Target, a DUF4873 domain-containing protein from Micromonosporaceae (possibly a single domain of it): MTAYSGPATLVLPDGTEHQVILAARIEPGGAIRRWSGLCDADGQTLWDALNAATPAVLRLQDGREGRALFQADGSFSGSGPAPFE

Starting nanobody (VHH): QVQLVETGGGLVQAGGSLRLSCAASGNISSIGAMGWFRQAPGKQRELVAAIYLNGGTNYADSVKGRFTISRDNTKGSVYLQMNSLKPEDTAVYYCAAIVLGSDGRNRDYWGRGTQVTVSS

This is the structural model for those sequences.
Amino acid sequence: MTAYSGPATLVLPDGTEHQVILAARIEPGGAIRRWSGLCDADGQTLWDALNAATPAVLRLQDGREGRALFQADGSFSGSGPAPFE
Amino acid sequence: QVQLVETGGGLVQAGGSLRLSCAASGNISSIGAMGWFRQAPGKQRELVAAIYLNGGTNYADSVKGRFTISRDNTKGSVYLQMNSLKPEDTAVYYCAAIVLGSDGRNRDYWGRGTQVTVSS
């Protein structure tokens, strides 16, 4: 199972950037590969991401980006292709 | 709609303990993340602790090891156990909840706050 664990930048819809630790994986099965994970971030940053009206951006250290919708259970789901596949 | 009411604040000596409680009413089945924020005079409101539906938690660095957040999802309640209190913890403490609305948008709701005063 393809996964990513490591540093990333979380870009909120207001344009602010925050250093985070990302733990994400590609979901098994299905023709469309979905991805999801958890984001270890400063607590204020995570709270703001959960309130965002539009998907946030997760940028890996190599510059690849994926869009993420943060959920009230503290997780996120990918919106579009995973940035690490 | 969700209403949040904090209790348990008060005056306590440094080194002491307090337990804050927050009771939710209204559409509590849609409550996701819950948390405690605080605001001291002349300072910005800051997150103290958050707890998510999956049981994950976040704490401000200044309270790690001293404060513990917990929740009762069936009651829609969240608690903050505050140990080893310092004068720097003096603030109004606010309960907050993130609620998923019927339109799919998350919104936060806030209590009126409870005063915590830690004397030296």

The site comprises target helix residues G43, Q44, L46, W47, L50 and N51, strand residues L69, F70, Q71 and G74, and loop residues A41, A52, A72 and D73. Numbering is sequential along each chain rather than by an antibody scheme.

Initially, binder F37, A50, A96 and I98 gather around target W47, while binder L47 and N58 rest on target G43. CDR2 reaches target L50, D73 and G74, and CDR3 hydrogen-bonds to target N51 and the L50 backbone.

All structures and outcomes here come from computation, with nothing measured experimentally. Replacements are in the binder, and each mutant is built on and compared with the working design, the best so far.

## Mutant 1: I98T/N106I

I98T/N106I ranks worse than the starting design. In CDR3, I98 lies against target W47 and L50, and N106 hydrogen-bonds to the L50 backbone. The mutant cannot be placed with confidence. Threonine offers less nonpolar surface and isoleucine has no hydrogen-bonding side chain, so either could be responsible.

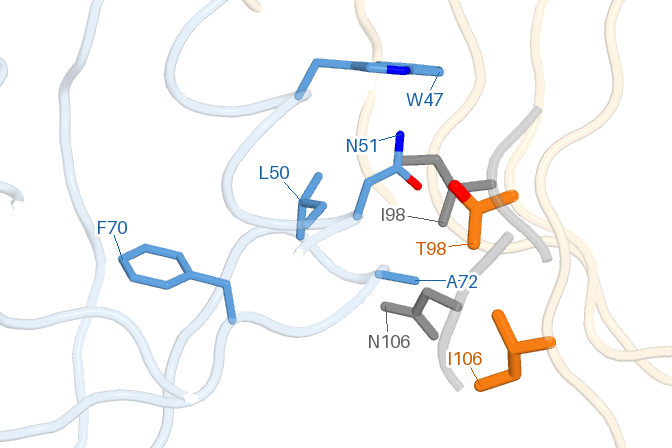
I98T/N106I laid onto the earlier pose near target W47, L50 and N51, with old side chains gray, new ones orange and target residues blue. In every panel, a dashed line is a polar contact in that particular model; the discussion ignores those that don't recur across predictions.

## Mutant 2: R105F/N106F

With R105F/N106F, the modelled interaction gets weaker. In CDR3, R105 only grazes target A53, whereas N106 bonds to the L50 backbone. No reliable pose emerges with the two phenylalanines. Losing the polar group at 106 is a plausible cause, though the replacements are not separated.

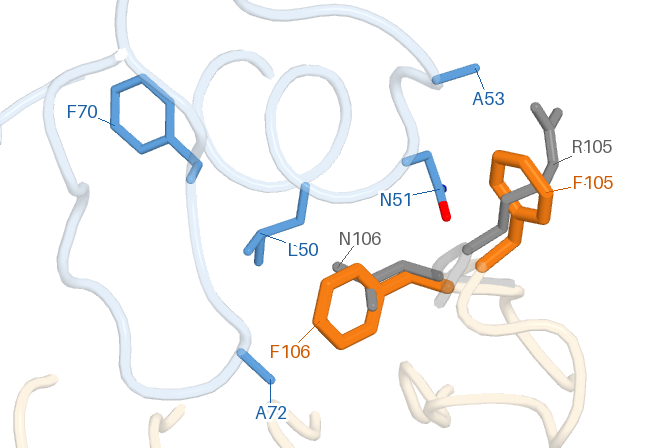
R105F/N106F beside target L50, N51, A53 and F70.

## Mutant 3: L53I/N106R

L53I/N106R is predicted to improve binding and becomes the working design. In CDR2, residue 53 shifts its contact from target D73 to A72. R106 keeps the hydrogen bond to the target L50 backbone, adds one to the F70 backbone and lies against N51. Arginine's length and multiple donors appear suited to bridging helix and strand, but this pair alone cannot apportion the credit.

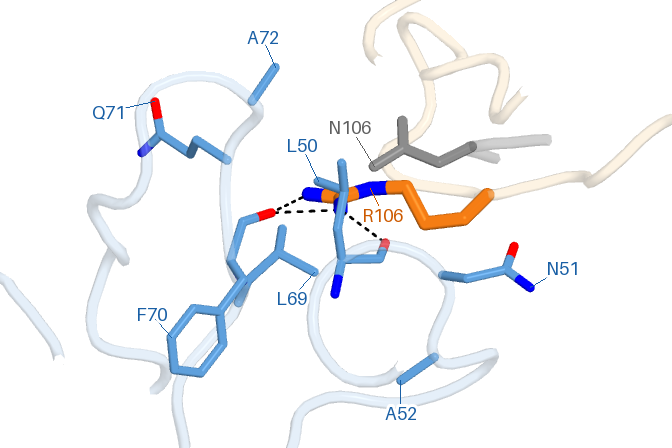
N106R with target L50, N51, L69 and F70.

## Mutant 4: L100F

L100F ranks better and is carried forward. The CDR3 leucine only brushes target L50 and A72, whereas phenylalanine settles against L50, Q71 and A72. Binder I53 also gains contact with target D73. The broad ring probably covers a surface that leucine cannot fully reach.

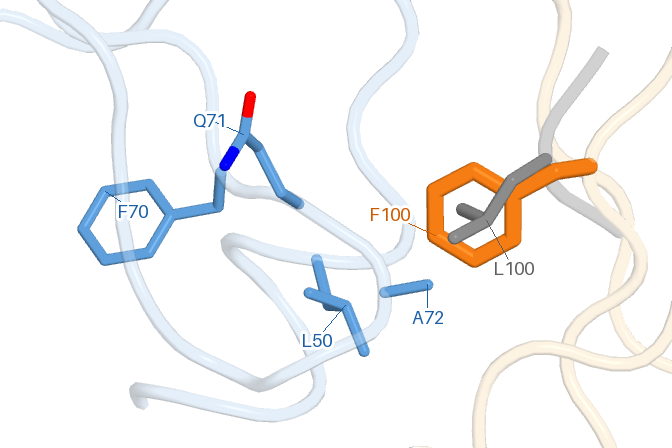
L100F with target L50, F70, Q71 and A72.

## Mutant 5: Y52L

The modelled interaction gets stronger with Y52L, which joins the working design. The CDR2 tyrosine presses on target L50, D73 and G74, while leucine makes only light contact with these and with L46 and A72. Contacts alone do not explain the gain. A compact, branched side chain may simply fit more easily between the target's helix and loop.

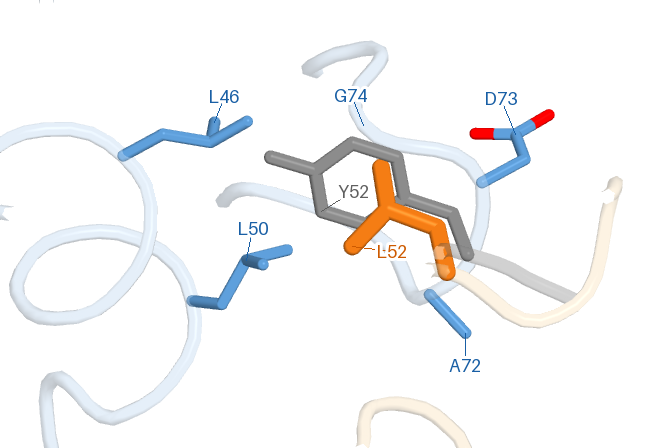
Y52L among target L46, L50, A72, D73 and G74.

## Mutant 6: V99R

V99R is predicted to be severely damaging. V99 has no stable target contact, yet the mutant has no dependable pose. The cause is therefore unclear, although valine may support the CDR3 shape that presents its neighbours I98 and F100.

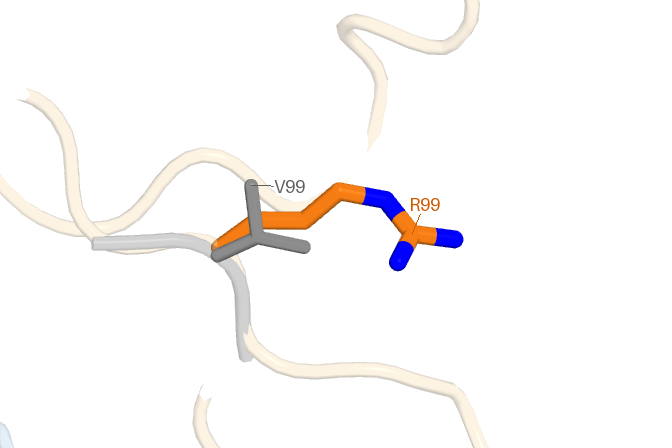
V99R laid onto the earlier pose, with no target residue close enough to draw.

## Mutant 7: V99R/R107P

V99R/R107P ranks far worse. V99 makes no lasting contact and R107, also in CDR3, only skims target N51; the mutant's placement is uncertain. Because V99R alone produces a large drop, the effect of the proline cannot be judged.

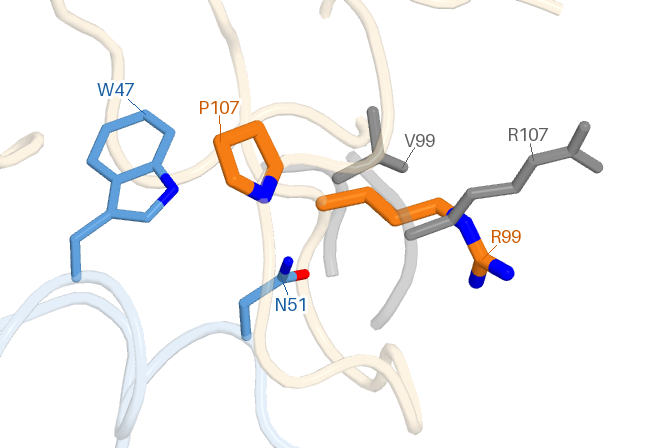
V99R/R107P laid onto the earlier pose near target W47 and N51.

## Mutant 8: R105E

R105E is predicted to be tolerated, ranking about level with the working design, and is not retained. Neither arginine nor glutamate holds a contact with the target here, which probably explains why reversing the charge matters so little.

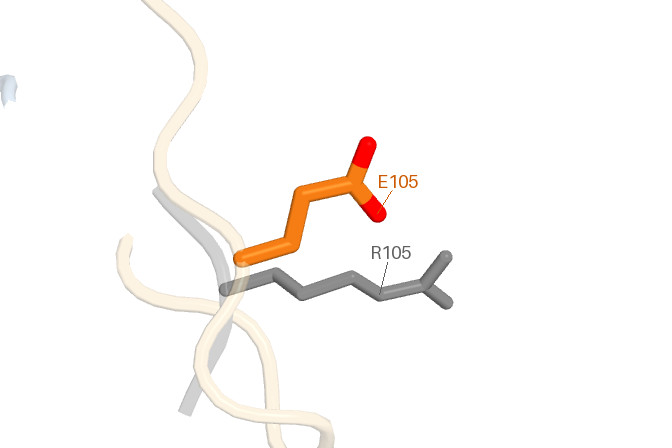
R105E, with no target residue near enough to be shown.

## Mutant 9: A33P

A33P leaves the ranking essentially unchanged. The CDR1 alanine lightly touches target W47 and L50, and proline sits more firmly against both. Its nonpolar ring suits this patch, but the closer contact brings no clear predicted benefit, so A33 stays.

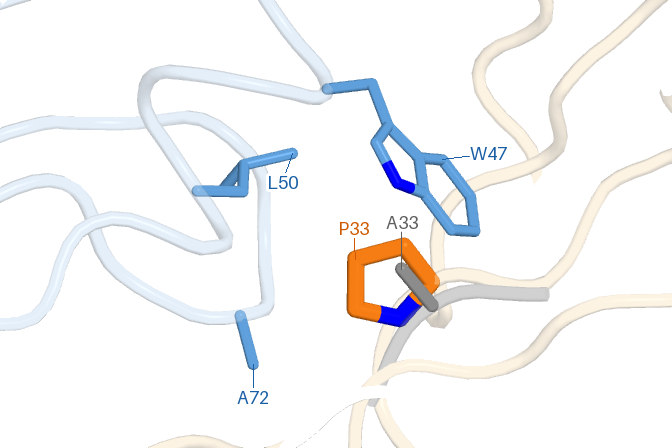
A33P next to target W47, L50 and A72.

## Mutant 10: R106M

R106M is predicted to impair binding greatly. In the working design, R106 hydrogen-bonds to the backbones of target L50 and F70 and lies along N51 and L69. With methionine, no trustworthy pose is found. Methionine is long and flexible but cannot donate these bonds, suggesting that reach without a polar tip is insufficient.

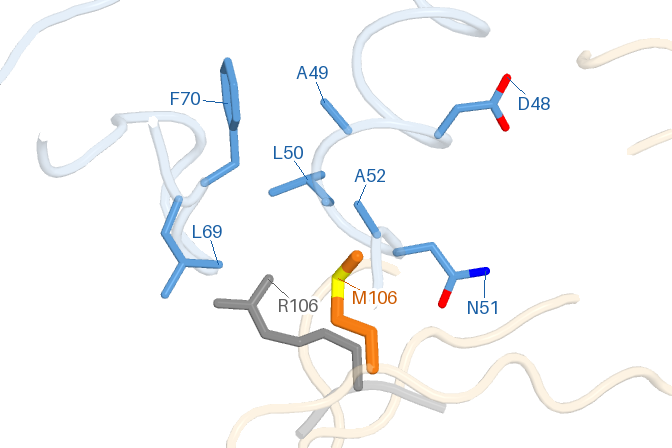
R106M laid onto the earlier pose near target L50, N51, L69 and F70.

## Mutant 11: F100L

The reversion F100L ranks worse. The ring's contacts with target L50, Q71 and A72 disappear, and binder R106 loses touch with target L69. Binder L52 gains contact with target D73, and binder I53 forms a backbone-to-backbone hydrogen bond with target A72, but these evidently do not compensate. F100 is retained.

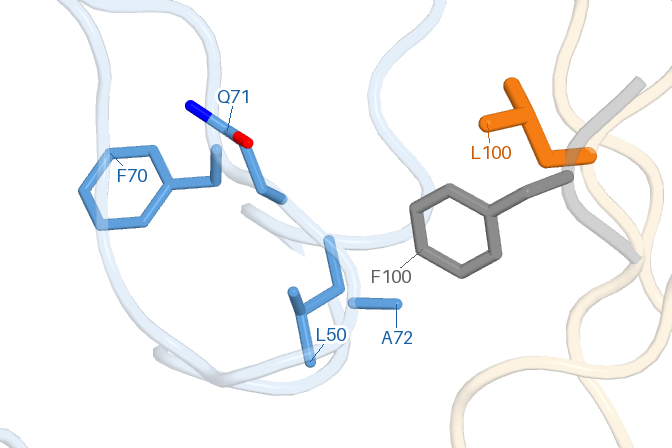
F100L with target L50, F70, Q71 and A72.

## Mutant 12: I98E

With I98E, the modelled interaction gets much weaker. I98 nestles against target W47, L50 and N51, whereas the glutamate mutant cannot be positioned reliably. Burying a carboxylate against tryptophan and leucine is likely to be costly, consistent with a need for nonpolar bulk here.

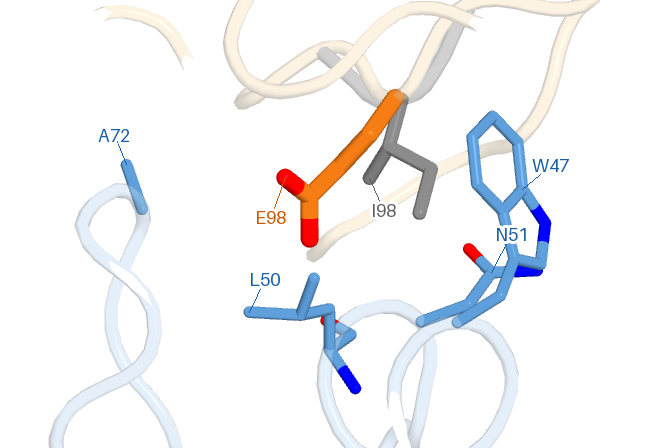
I98E laid onto the earlier pose by target W47, L50 and N51.

## Mutant 13: R106N

Restoring asparagine through R106N ranks far worse. The hydrogen bond to the target L50 backbone survives, but the bond to F70 and the contacts with N51 and L69 are lost. Since I53 remains, this isolates a large predicted contribution from arginine. Together with R106M, it suggests that both length and hydrogen-bond donors are needed.

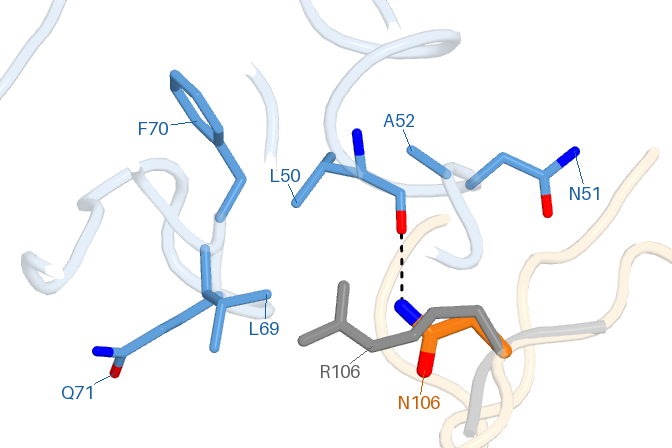
R106N with target L50, N51, L69 and F70.

## Mutant 14: T57A

T57A is predicted to be neutral and is not kept. This CDR2 position has no persistent target contact with either side chain, so threonine appears dispensable. Binder A33 moves into closer contact with target W47, without a clear effect on the ranking.

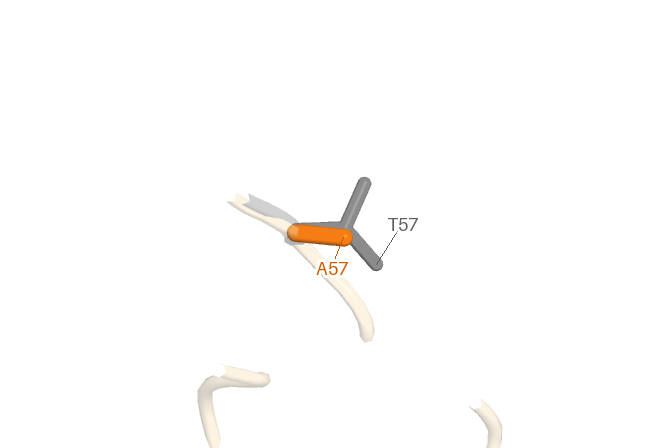
T57A, with no target residue within drawing range.

## Mutant 15: N58S

N58S ranks about the same as the working design, which keeps N58. In CDR2, asparagine rests on target G43, while serine hydrogen-bonds to that residue's backbone. Glycine leaves its backbone accessible, and the two small polar side chains seem to use it about equally well.

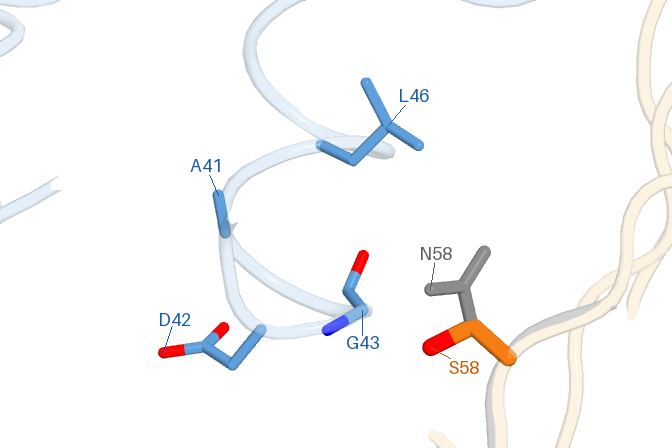
N58S near target A41, D42, G43 and L46.

## Mutant 16: L52M

L52M is predicted to be strongly damaging. Leucine's light contacts with target L46, L50, A72, D73 and G74 give way to firmer ones with L50 and A72. Meanwhile, binder N54 loses its hydrogen bond to the target D73 backbone, and binder R106 loses contact with target L69. The longer, unbranched methionine may disturb the surrounding fit. As with tyrosine, closer contact here accompanies a poorer ranking than leucine achieves.

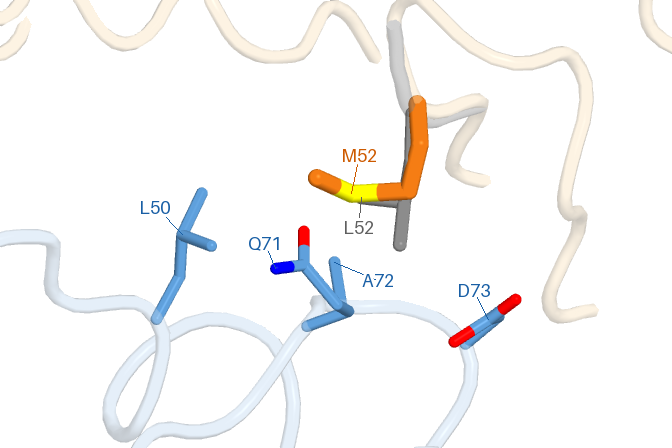
L52M with target L50, Q71, A72 and D73, the old binder laid onto the new pose.

## Final design and target preferences

The best design carries Y52L/L53I/L100F/N106R. It ranks far better than the start, and its interface is predicted with confidence.

Final sequence: QVQLVETGGGLVQAGGSLRLSCAASGNISSIGAMGWFRQAPGKQRELVAAILINGGTNYADSVKGRFTISRDNTKGSVYLQMNSLKPEDTAVYYCAAIVFGSDGRRRDYWGRGTQVTVSS

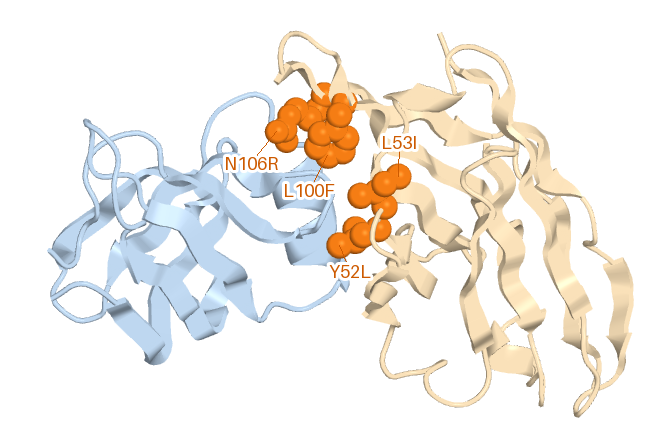
The whole final complex, with the target pale blue, the binder pale orange and side chains that differ from the start as orange spheres.

The predictions favor a nonpolar surface around target W47 and L50. Binder I98 meets both, with F37, A50 and A96 around the tryptophan, and aromatic F100 extends the coverage to target Q71 and A72. At binder position 106 they favor arginine, a long donor that reaches the backbones of target L50 and F70.

In CDR2, leucine is preferred to tyrosine or methionine at 52. Binder I53 contacts target A72 and D73, although its own benefit is never isolated. The hydrogen bonds from binder N54 to the target D73 backbone and from binder D108 to target N51 are present in both the starting and final models, but are not tested directly.

Binder positions 33, 57, 58 and 105 accept the single replacements tried without clear gain. The predictions argue against an acidic residue at 98, leucine at 100, a short or nonpolar side chain at 106, and arginine in place of V99, even though that valine makes no stable contact with the target.